Scientist: A phenylalanine sits among acidic residues on one helix of our target, the SH3 domain-binding glutamic acid-rich-like protein from Sedentaria. The binder is a nanobody modeled against that helix and its neighbor.

The target sequence is: MVIKVYVSLVSGNVLMKVKQEHIRRILDVKKIPYEEIDLASPMCKEEKKFMQEKLKMAEEDLPALPPQIFKDKEHRGDYDGFFHALEAEELYSYLDIDVPKHEVEYIRKLESHRA

The starting nanobody is: QVQLVQSGGGLVQAGGSLRLSCAASVRTFSPDFMGWYRQAPGKQRELVADIIKSGFAFYADSGKGRFTISRDNAKNTVYLQMNRLKPEDTAVYYCHAFWIRGGDGEAWGQGTQVTVSS

A model of the two together, with the target as the first chain:
């Protein structure tokens, strides 16, 4: 069970770079394991084909731009969905993963204090 | 047209403190996230800290425990409190803001020099 983030590291799109880096930072801080797949890499042709098929796109027609987030083979969304889930404190459900142990203890402390 | 106007910075002795401020010019929406980057001569620009609208903050290891980022959403302003400054913190510091609402967009501040003398 793995989170995959499909990116393009050679793109001239500055906004795409900002989004990709922000996802990376958030996943790193929250210690969520993930694999980064660079669609511009010649070694990632199978992963590119997978993304195109899953997003119902022809090989010449890629309307869904990186970054794109998958849990295993299930598309979770793009940066906008990821960020809004973070803002709403719903990131783990958005990614369909369990809350990491280090956050479980913190959350339990917060809930017991409110109660 | 969004402009980020930075203030603060300057020369300080090692162990000292500085507070950087950055205000986004008039816009209908607060930036979705704001942050600070820095760039020393001959080095790549690196993230120092960022903060989203709800207050969740990220700190790069270089300033963790010494730097505090905060924001005032009503004023579209982000602050970086830098304590226990080291000569290695010497750099030009840039404010950054990013908007998702109303179409993707980003803006950068003009940069402010922070110099920490030993």
């Amino acid at each position: 069970m793995v989170i995959k983030v499909y990116v393009s590291l050679v793109s001239g799109n500055v906004l795409m770079k900002v989004k990709q880096e922000h996802i990376r930072r958030i996943l790193d801080v929250k210690k969520i394991p993930y694999e980064e797949i660079d669609l511009a890499s010649p070694m990632c042709k199978e992963e590119k084909k997978f993304m195109q098929e899953k997003l119902k796109m022809a090989e010449e027609d890629l309307p869904a731009l990186p970054p794109q987030i998958f849990k295993d083979k299930e598309h979770r969304g793009d940066y906008d969905g990821f960020f809004h889930a973070l803002e709403a404190e719903e990131l783990y459900s958005y990614l369909d993963i369990d809350v990491p142990k280090h956050e479980v203890e913190y959350i339990r402390k917060l809930e017991s204090h409110r109660a | 047209q969004v402009q980020l106007v930075q203030s603060g910075g300057g020369l300080v002795q090692a162990g000292g403190s500085l507070r950087l401020s950055c205000a986004a010019s008039v816009r209908t929406f607060s930036p979705d996230f704001m942050g600070w980057y820095r760039q020393a001569p001959g080095k790549q620009r690196e993230l120092v800290a960022d903060i989203i609208k709800s207050g969740f903050a990220f700190y790069a290891d270089s300033g963790k425990g010494r730097f505090t980022i905060s924001r005032d959403n009503a004023k579209n302003t982000v602050y970086l409190q830098m304590n226990r400054l080291k000569p290695e913190d010497t750099a030009v510091y840039y404010c950054h803001a990013f908007w998702i609402r109303g179409g993707d967009g980003e803006a950068w501040g003009q940069g402010t020099q922070v110099t920490v003398s030993s």

Colleague: All structures and binding effects here are computed, and none has been tested experimentally. Numbering runs sequentially along each chain, without an antibody scheme.

Scientist: The first trial makes D32E in CDR1 and F56P in CDR2. The binder's D32 rests against that target phenylalanine, F83, and F56 against target K30. What happens?

Colleague: The pair ranks far worse, with no reliable binding pose. Proline may distort the loop, but its effect can't be separated from that of the longer acid.

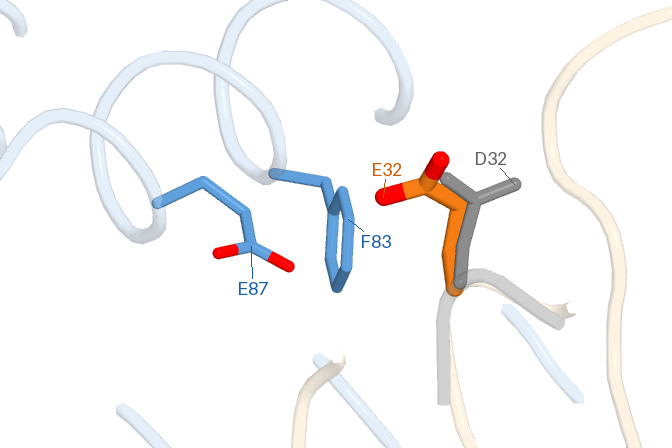
D32E near target F83 and E87, overlaid on the earlier pose, with the old side chain gray, the new one orange and target residues blue. These views use one predicted model apiece and draw its polar contacts as dashes; the discussion ignores those that don't recur across predictions.

Scientist: What about D104I in CDR3? The aspartate forms a salt bridge with target K19 and lies near target D80.

Colleague: It is computed to be favorable, and this becomes the parent sequence, the baseline for further changes. I104 makes no stable target contact, so relief of repulsion from D80 may outweigh the lost bridge.

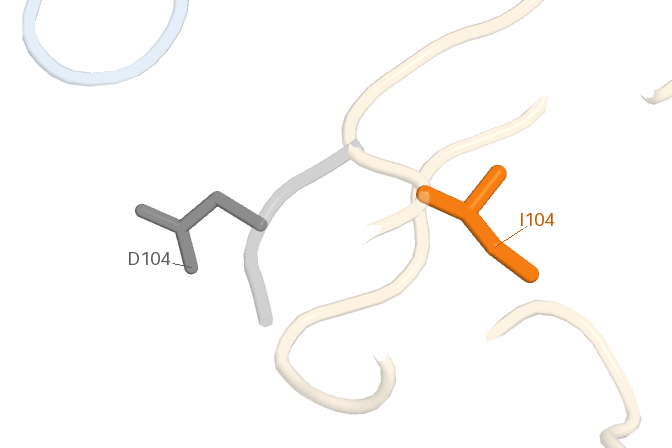
D104I, with the old binder overlaid on the new pose.

Scientist: In CDR2, D50 pairs with target R25, and S54 hydrogen-bonds to target E87. How do D50S and S54V fare?

Colleague: They rank far worse than the parent sequence, and the binder can't be placed with confidence. Removing a charge and a hydroxyl plausibly weakens both polar attachments, though either change could dominate.

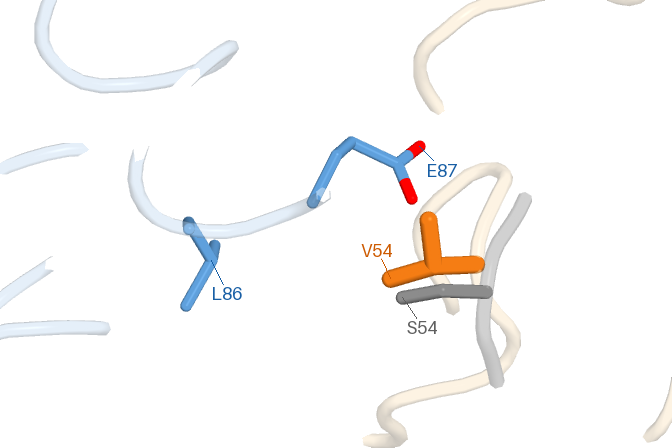
S54V near target L86 and E87, overlaid on the earlier pose.

Scientist: Binder F56 now lies against target V29, K30 and L86. What does F56I do?

Colleague: It is expected to enhance affinity and is kept. I56 contacts target E87 and E89 instead, and the interface rearranges. Binder D50 trades its R25 bridge for a hydrogen bond to target H22, while framework Y37 meets R25 and hydrogen-bonds to it. Binder F33 leaves target V18, and binder K53 loses its backbone bond to E87. The smaller, branched side chain may let the nanobody settle differently.

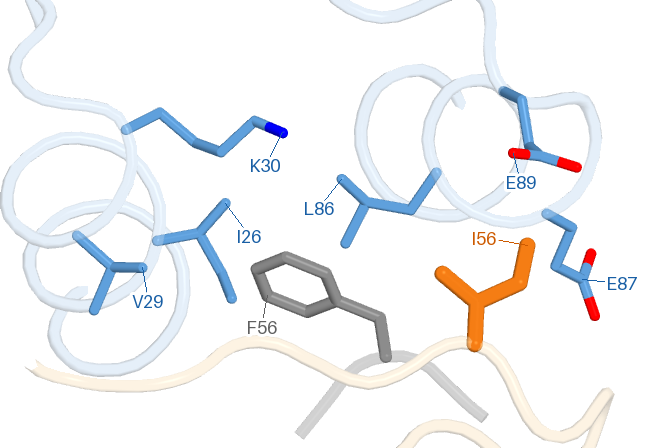
F56I among target V29, K30, L86, E87 and E89.

Scientist: Take I56G with F58Y. I56 touches target E87 and E89, while F58 sits against target I26, K30 and L86.

Colleague: That combination is computed to be strongly unfavorable, and no dependable pose emerges. Glycine removes a packing side chain, and tyrosine brings a hydroxyl to a largely nonpolar patch. Either could be costly.

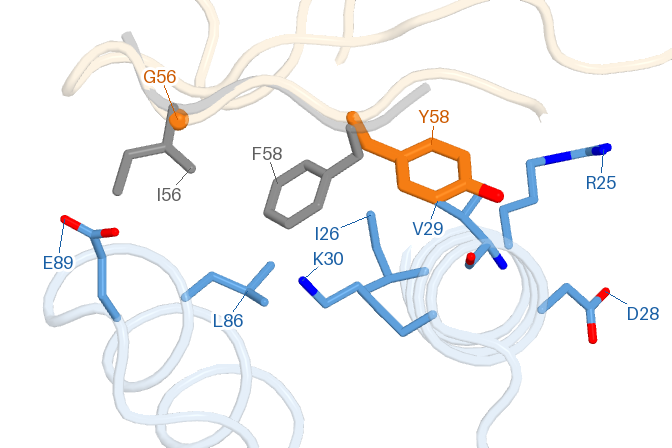
F58Y and I56G near target I26, K30, L86 and E89, overlaid on the earlier pose.

Scientist: And G105A in CDR3, where the glycine only grazes target L15?

Colleague: It ranks far worse, leaving the pose uncertain. So faint a contact doesn't explain that. Perhaps the loop needs a backbone shape that glycine adopts more easily.

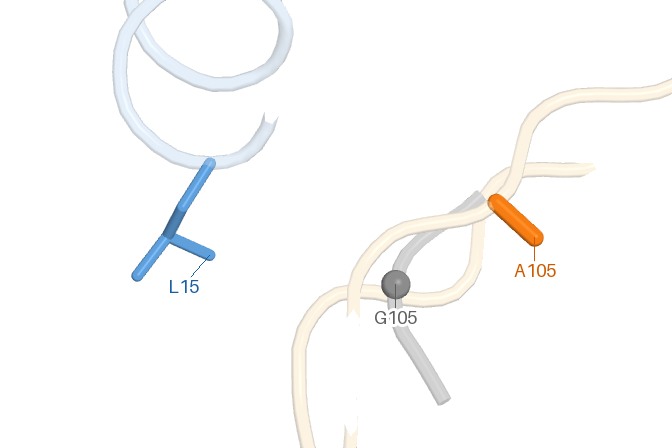
G105A beside target L15.

Scientist: How about S54R with I100D? S54 now just brushes target E87, and I100 lies against target Y79 and F83.

Colleague: Together they rank better, and both enter the parent sequence. R54 lies along E87 and hydrogen-bonds to its backbone. D100 forms a salt bridge with target K19, despite sitting near the like charge of target D80. These polar contacts may more than repay the lost hydrophobic packing, but neither change can be credited alone.

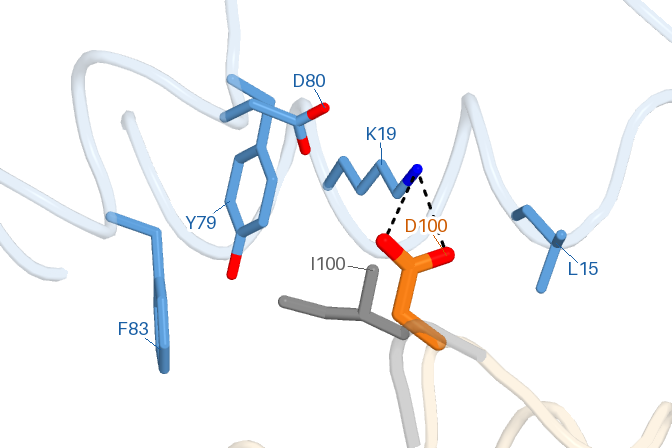
I100D among target K19, Y79, D80 and F83.

Scientist: Binder F33 rests on target H22, and binder Y59 skims target V29. What comes of F33Y with Y59F?

Colleague: They are expected to reduce affinity. Y33 keeps the H22 contact and adds packing and a hydrogen bond with target R25, while F59 remains peripheral. The new bond may not repay the cost of taking a hydroxyl out of water, although this trial doesn't isolate that.

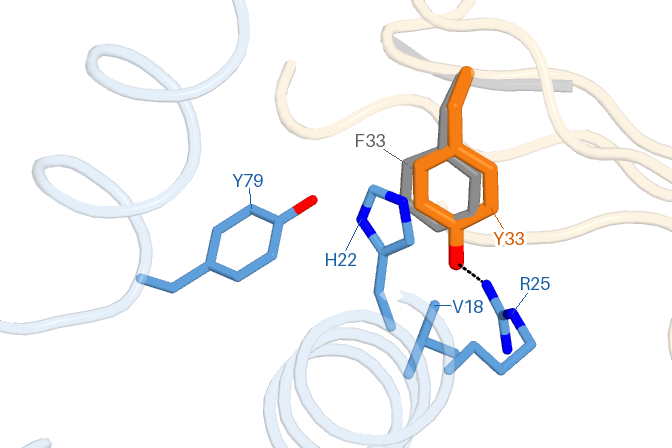
F33Y near target V18, H22, R25 and Y79.

Scientist: In CDR3, F98 contacts target L15, V18 and K19. How does F98I compare?

Colleague: It ranks far below the parent sequence, without a trustworthy pose. Isoleucine is hydrophobic too, but probably can't cover that stretch of helix as a broad ring does.

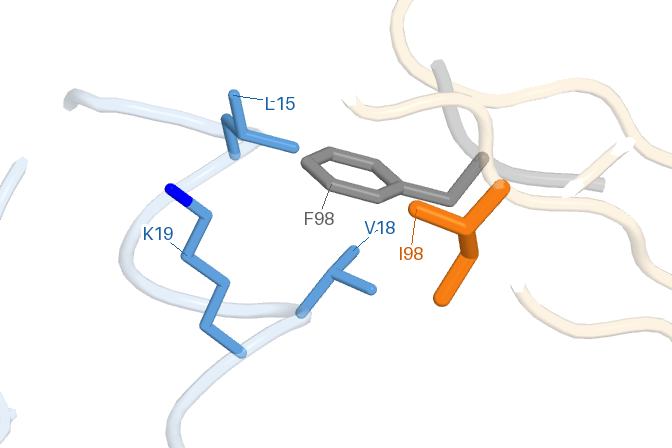
F98I beside target L15, V18 and K19.

Scientist: Consider R54L with W99N. R54 holds target E87 through packing and a backbone bond, whereas W99 hardly reaches target L15.

Colleague: The computed effect is strongly unfavorable, and the binder's placement is unresolved. Leucine can't supply arginine's side-chain hydrogen bond, and losing tryptophan might separately unsettle CDR3.

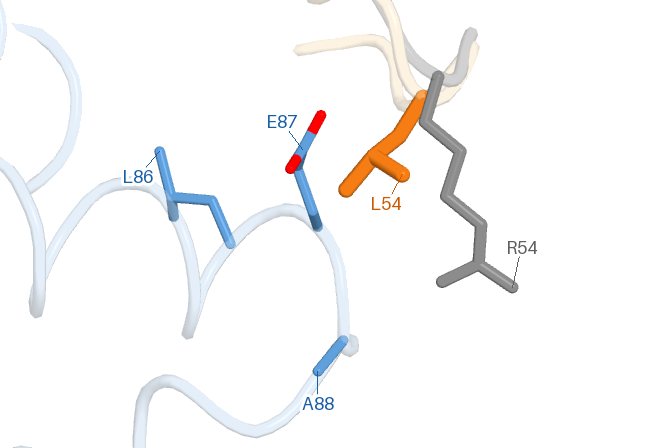
R54L near target L86, E87 and A88, overlaid on the earlier pose.

Scientist: What if F33H alone replaces the ring lying against target H22?

Colleague: Affinity is expected to fall sharply, and no convincing pose is found. A smaller, more polar ring may be a poor substitute for phenylalanine's nonpolar face.

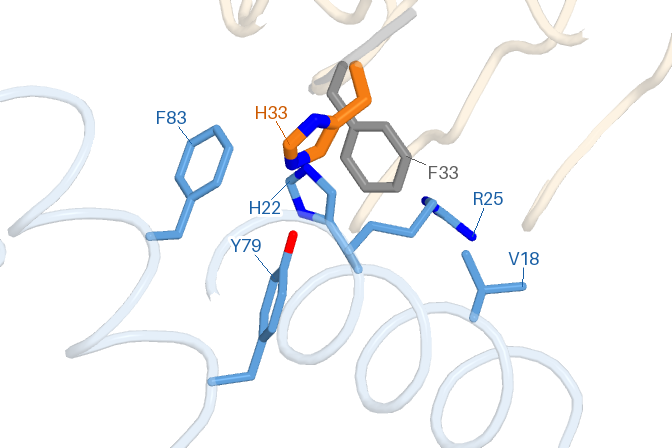
F33H near target V18, H22, R25 and F83, overlaid on the earlier pose.

Scientist: And F33L with I56G, changing the residues that meet target H22 and target E87 and E89, respectively?

Colleague: That ranks far worse. L33 still touches H22, but G56 has no lasting contact, and binder D50 switches from H22 back to target R25. Lost packing at 56 or lost aromatic character at 33 could be responsible.

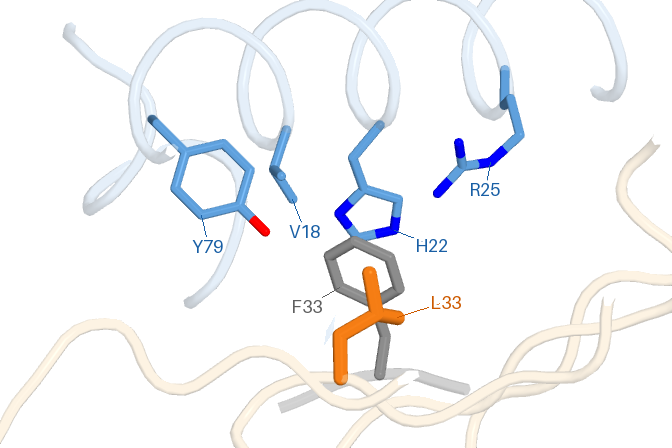
F33L near target V18, H22, R25 and Y79.

Scientist: Binder I52 nestles against target F83, L86 and E87, while Y59 is at the fringe of target V29. What about I52Y with Y59M?

Colleague: The pair is computed to be very unfavorable. Y52 keeps those neighbors and adds packing and a hydrogen bond with target H22, while M59 makes no steady contact. The contacts don't explain the drop, though the larger ring might crowd the interface.

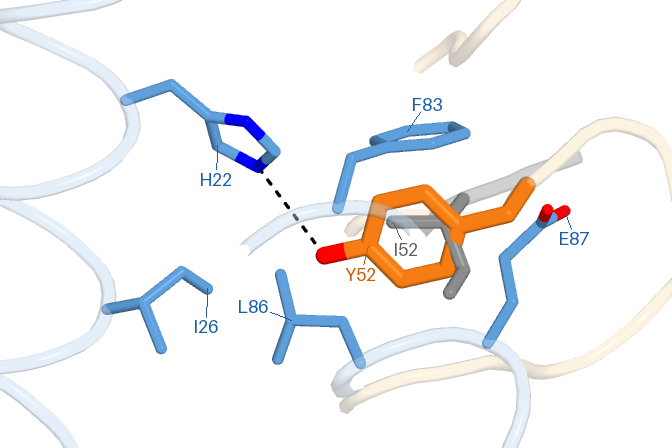
I52Y among target H22, I26, F83, L86 and E87.

Scientist: Then D50T with Y59N? D50 hydrogen-bonds to target H22, and Y59 has that glancing contact with target V29.

Colleague: They rank about level with the parent sequence, which is retained. T50 only brushes target H22 and I26, and N59 stays marginal. The aspartate's bond therefore seems dispensable, unless the two changes offset each other.

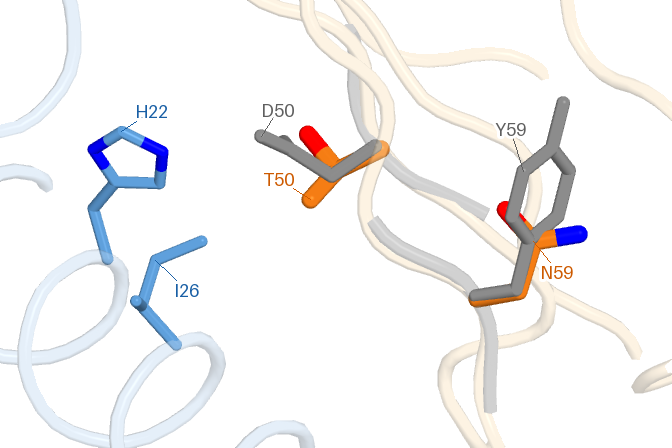
D50T and Y59N with target H22 and I26.

Scientist: Binder D32 sits against target F83. How does D32L turn out?

Colleague: It ranks worse. L32 still contacts F83, and binder F33 regains target V18, so lost contact isn't the explanation. Aspartate may help through loop shape or solvation.

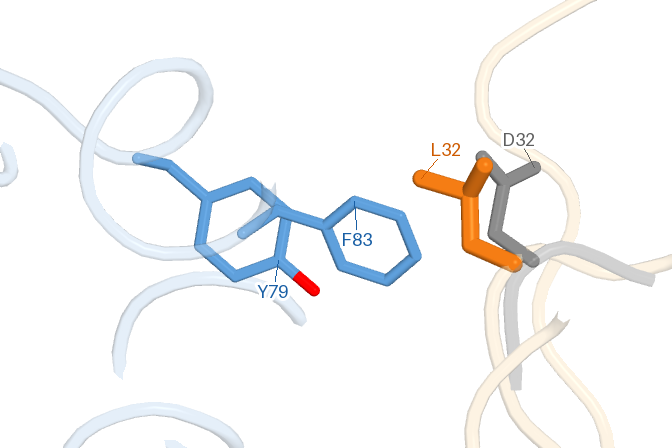
D32L beside target Y79 and F83.

Scientist: And D32M, putting a flexible side chain at the same contact with target F83?

Colleague: It is expected to reduce affinity greatly. M32 reaches target Y79 as well as F83, but the added nonpolar contact apparently can't replace what aspartate provides.

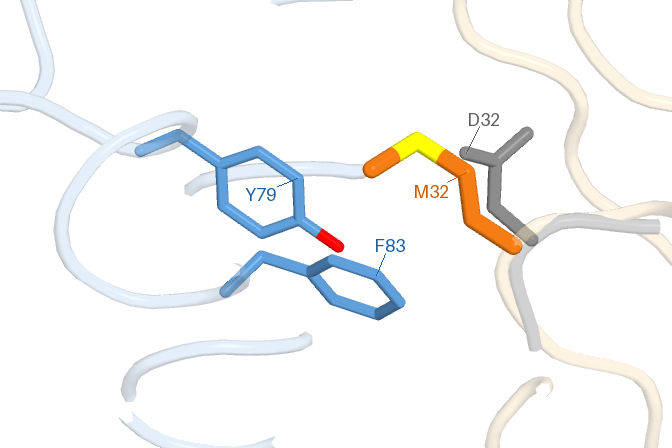
D32M beside target Y79 and F83.

Scientist: What about D32I, with branching close to the backbone, opposite target F83?

Colleague: It ranks far worse. I32 also touches target Y79 and F83. All three hydrophobic replacements lose, suggesting that this position prefers a short, polar residue despite its aromatic neighbors.

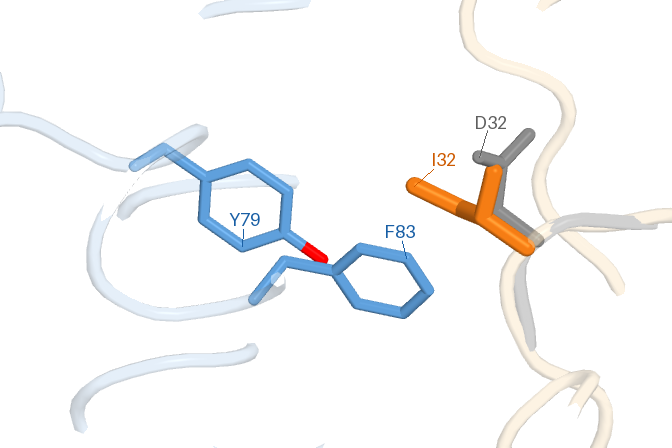
D32I beside target Y79 and F83.

Scientist: What does Y59F do alone, where the tyrosine scarcely meets target V29?

Colleague: It is computed to be roughly neutral, so the parent sequence stays. F59 grazes V29 just as lightly, suggesting that the hydroxyl matters little. That points to F33Y as the likely liability when the two were combined.

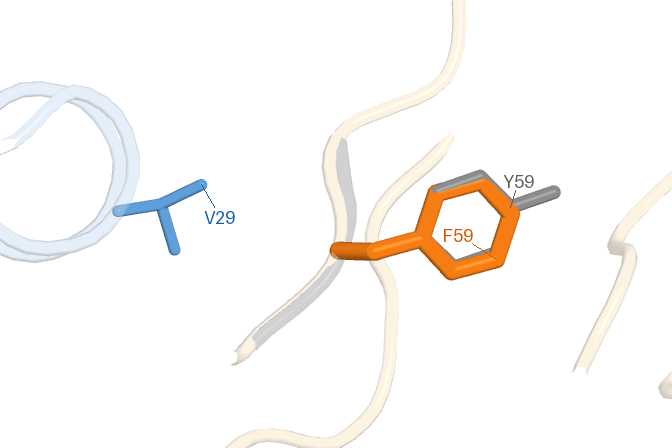
Y59F beside target V29.

Scientist: Which design ranks best overall?

Colleague: The one carrying D104I, F56I, S54R and I100D. It ranks far better than the start, with a confidently predicted interface.

Its sequence is: QVQLVQSGGGLVQAGGSLRLSCAASVRTFSPDFMGWYRQAPGKQRELVADIIKRGIAFYADSGKGRFTISRDNAKNTVYLQMNRLKPEDTAVYYCHAFWDRGGIGEAWGQGTQVTVSS

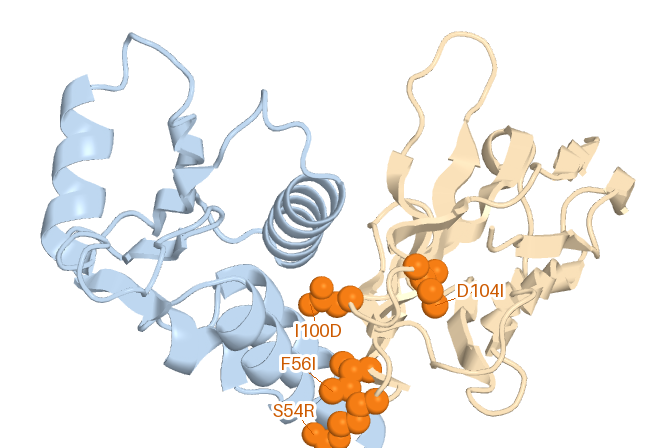
The final complex, with the target pale blue, the binder pale orange and side chains that differ from the start as orange spheres.

Scientist: So what does this target want from a binder?

Colleague: The predictions favor closely fitted nonpolar side chains: phenylalanine at 33 against target H22, phenylalanine at 98 across target L15, V18 and K19, and isoleucine at 56 beside target E87 and E89. Binder I52 and F58 cover the patch around target L86, though both were changed only in pairs.

Around that core, they favor polar partners, with R54 at target E87 and D100 at target K19, supported as a pair. In the model, framework Y37 and L47 also meet target R25, and framework D61 bridges to target K31. Binder positions 59 and probably 50 have some latitude.

The predictions also favor keeping the binder's D32 and G105, and isoleucine over aspartate at 104. They argue against hydrophobic replacements at 32, against replacing the phenylalanines at 33 and 98, and against assuming that an extra contact makes a better design.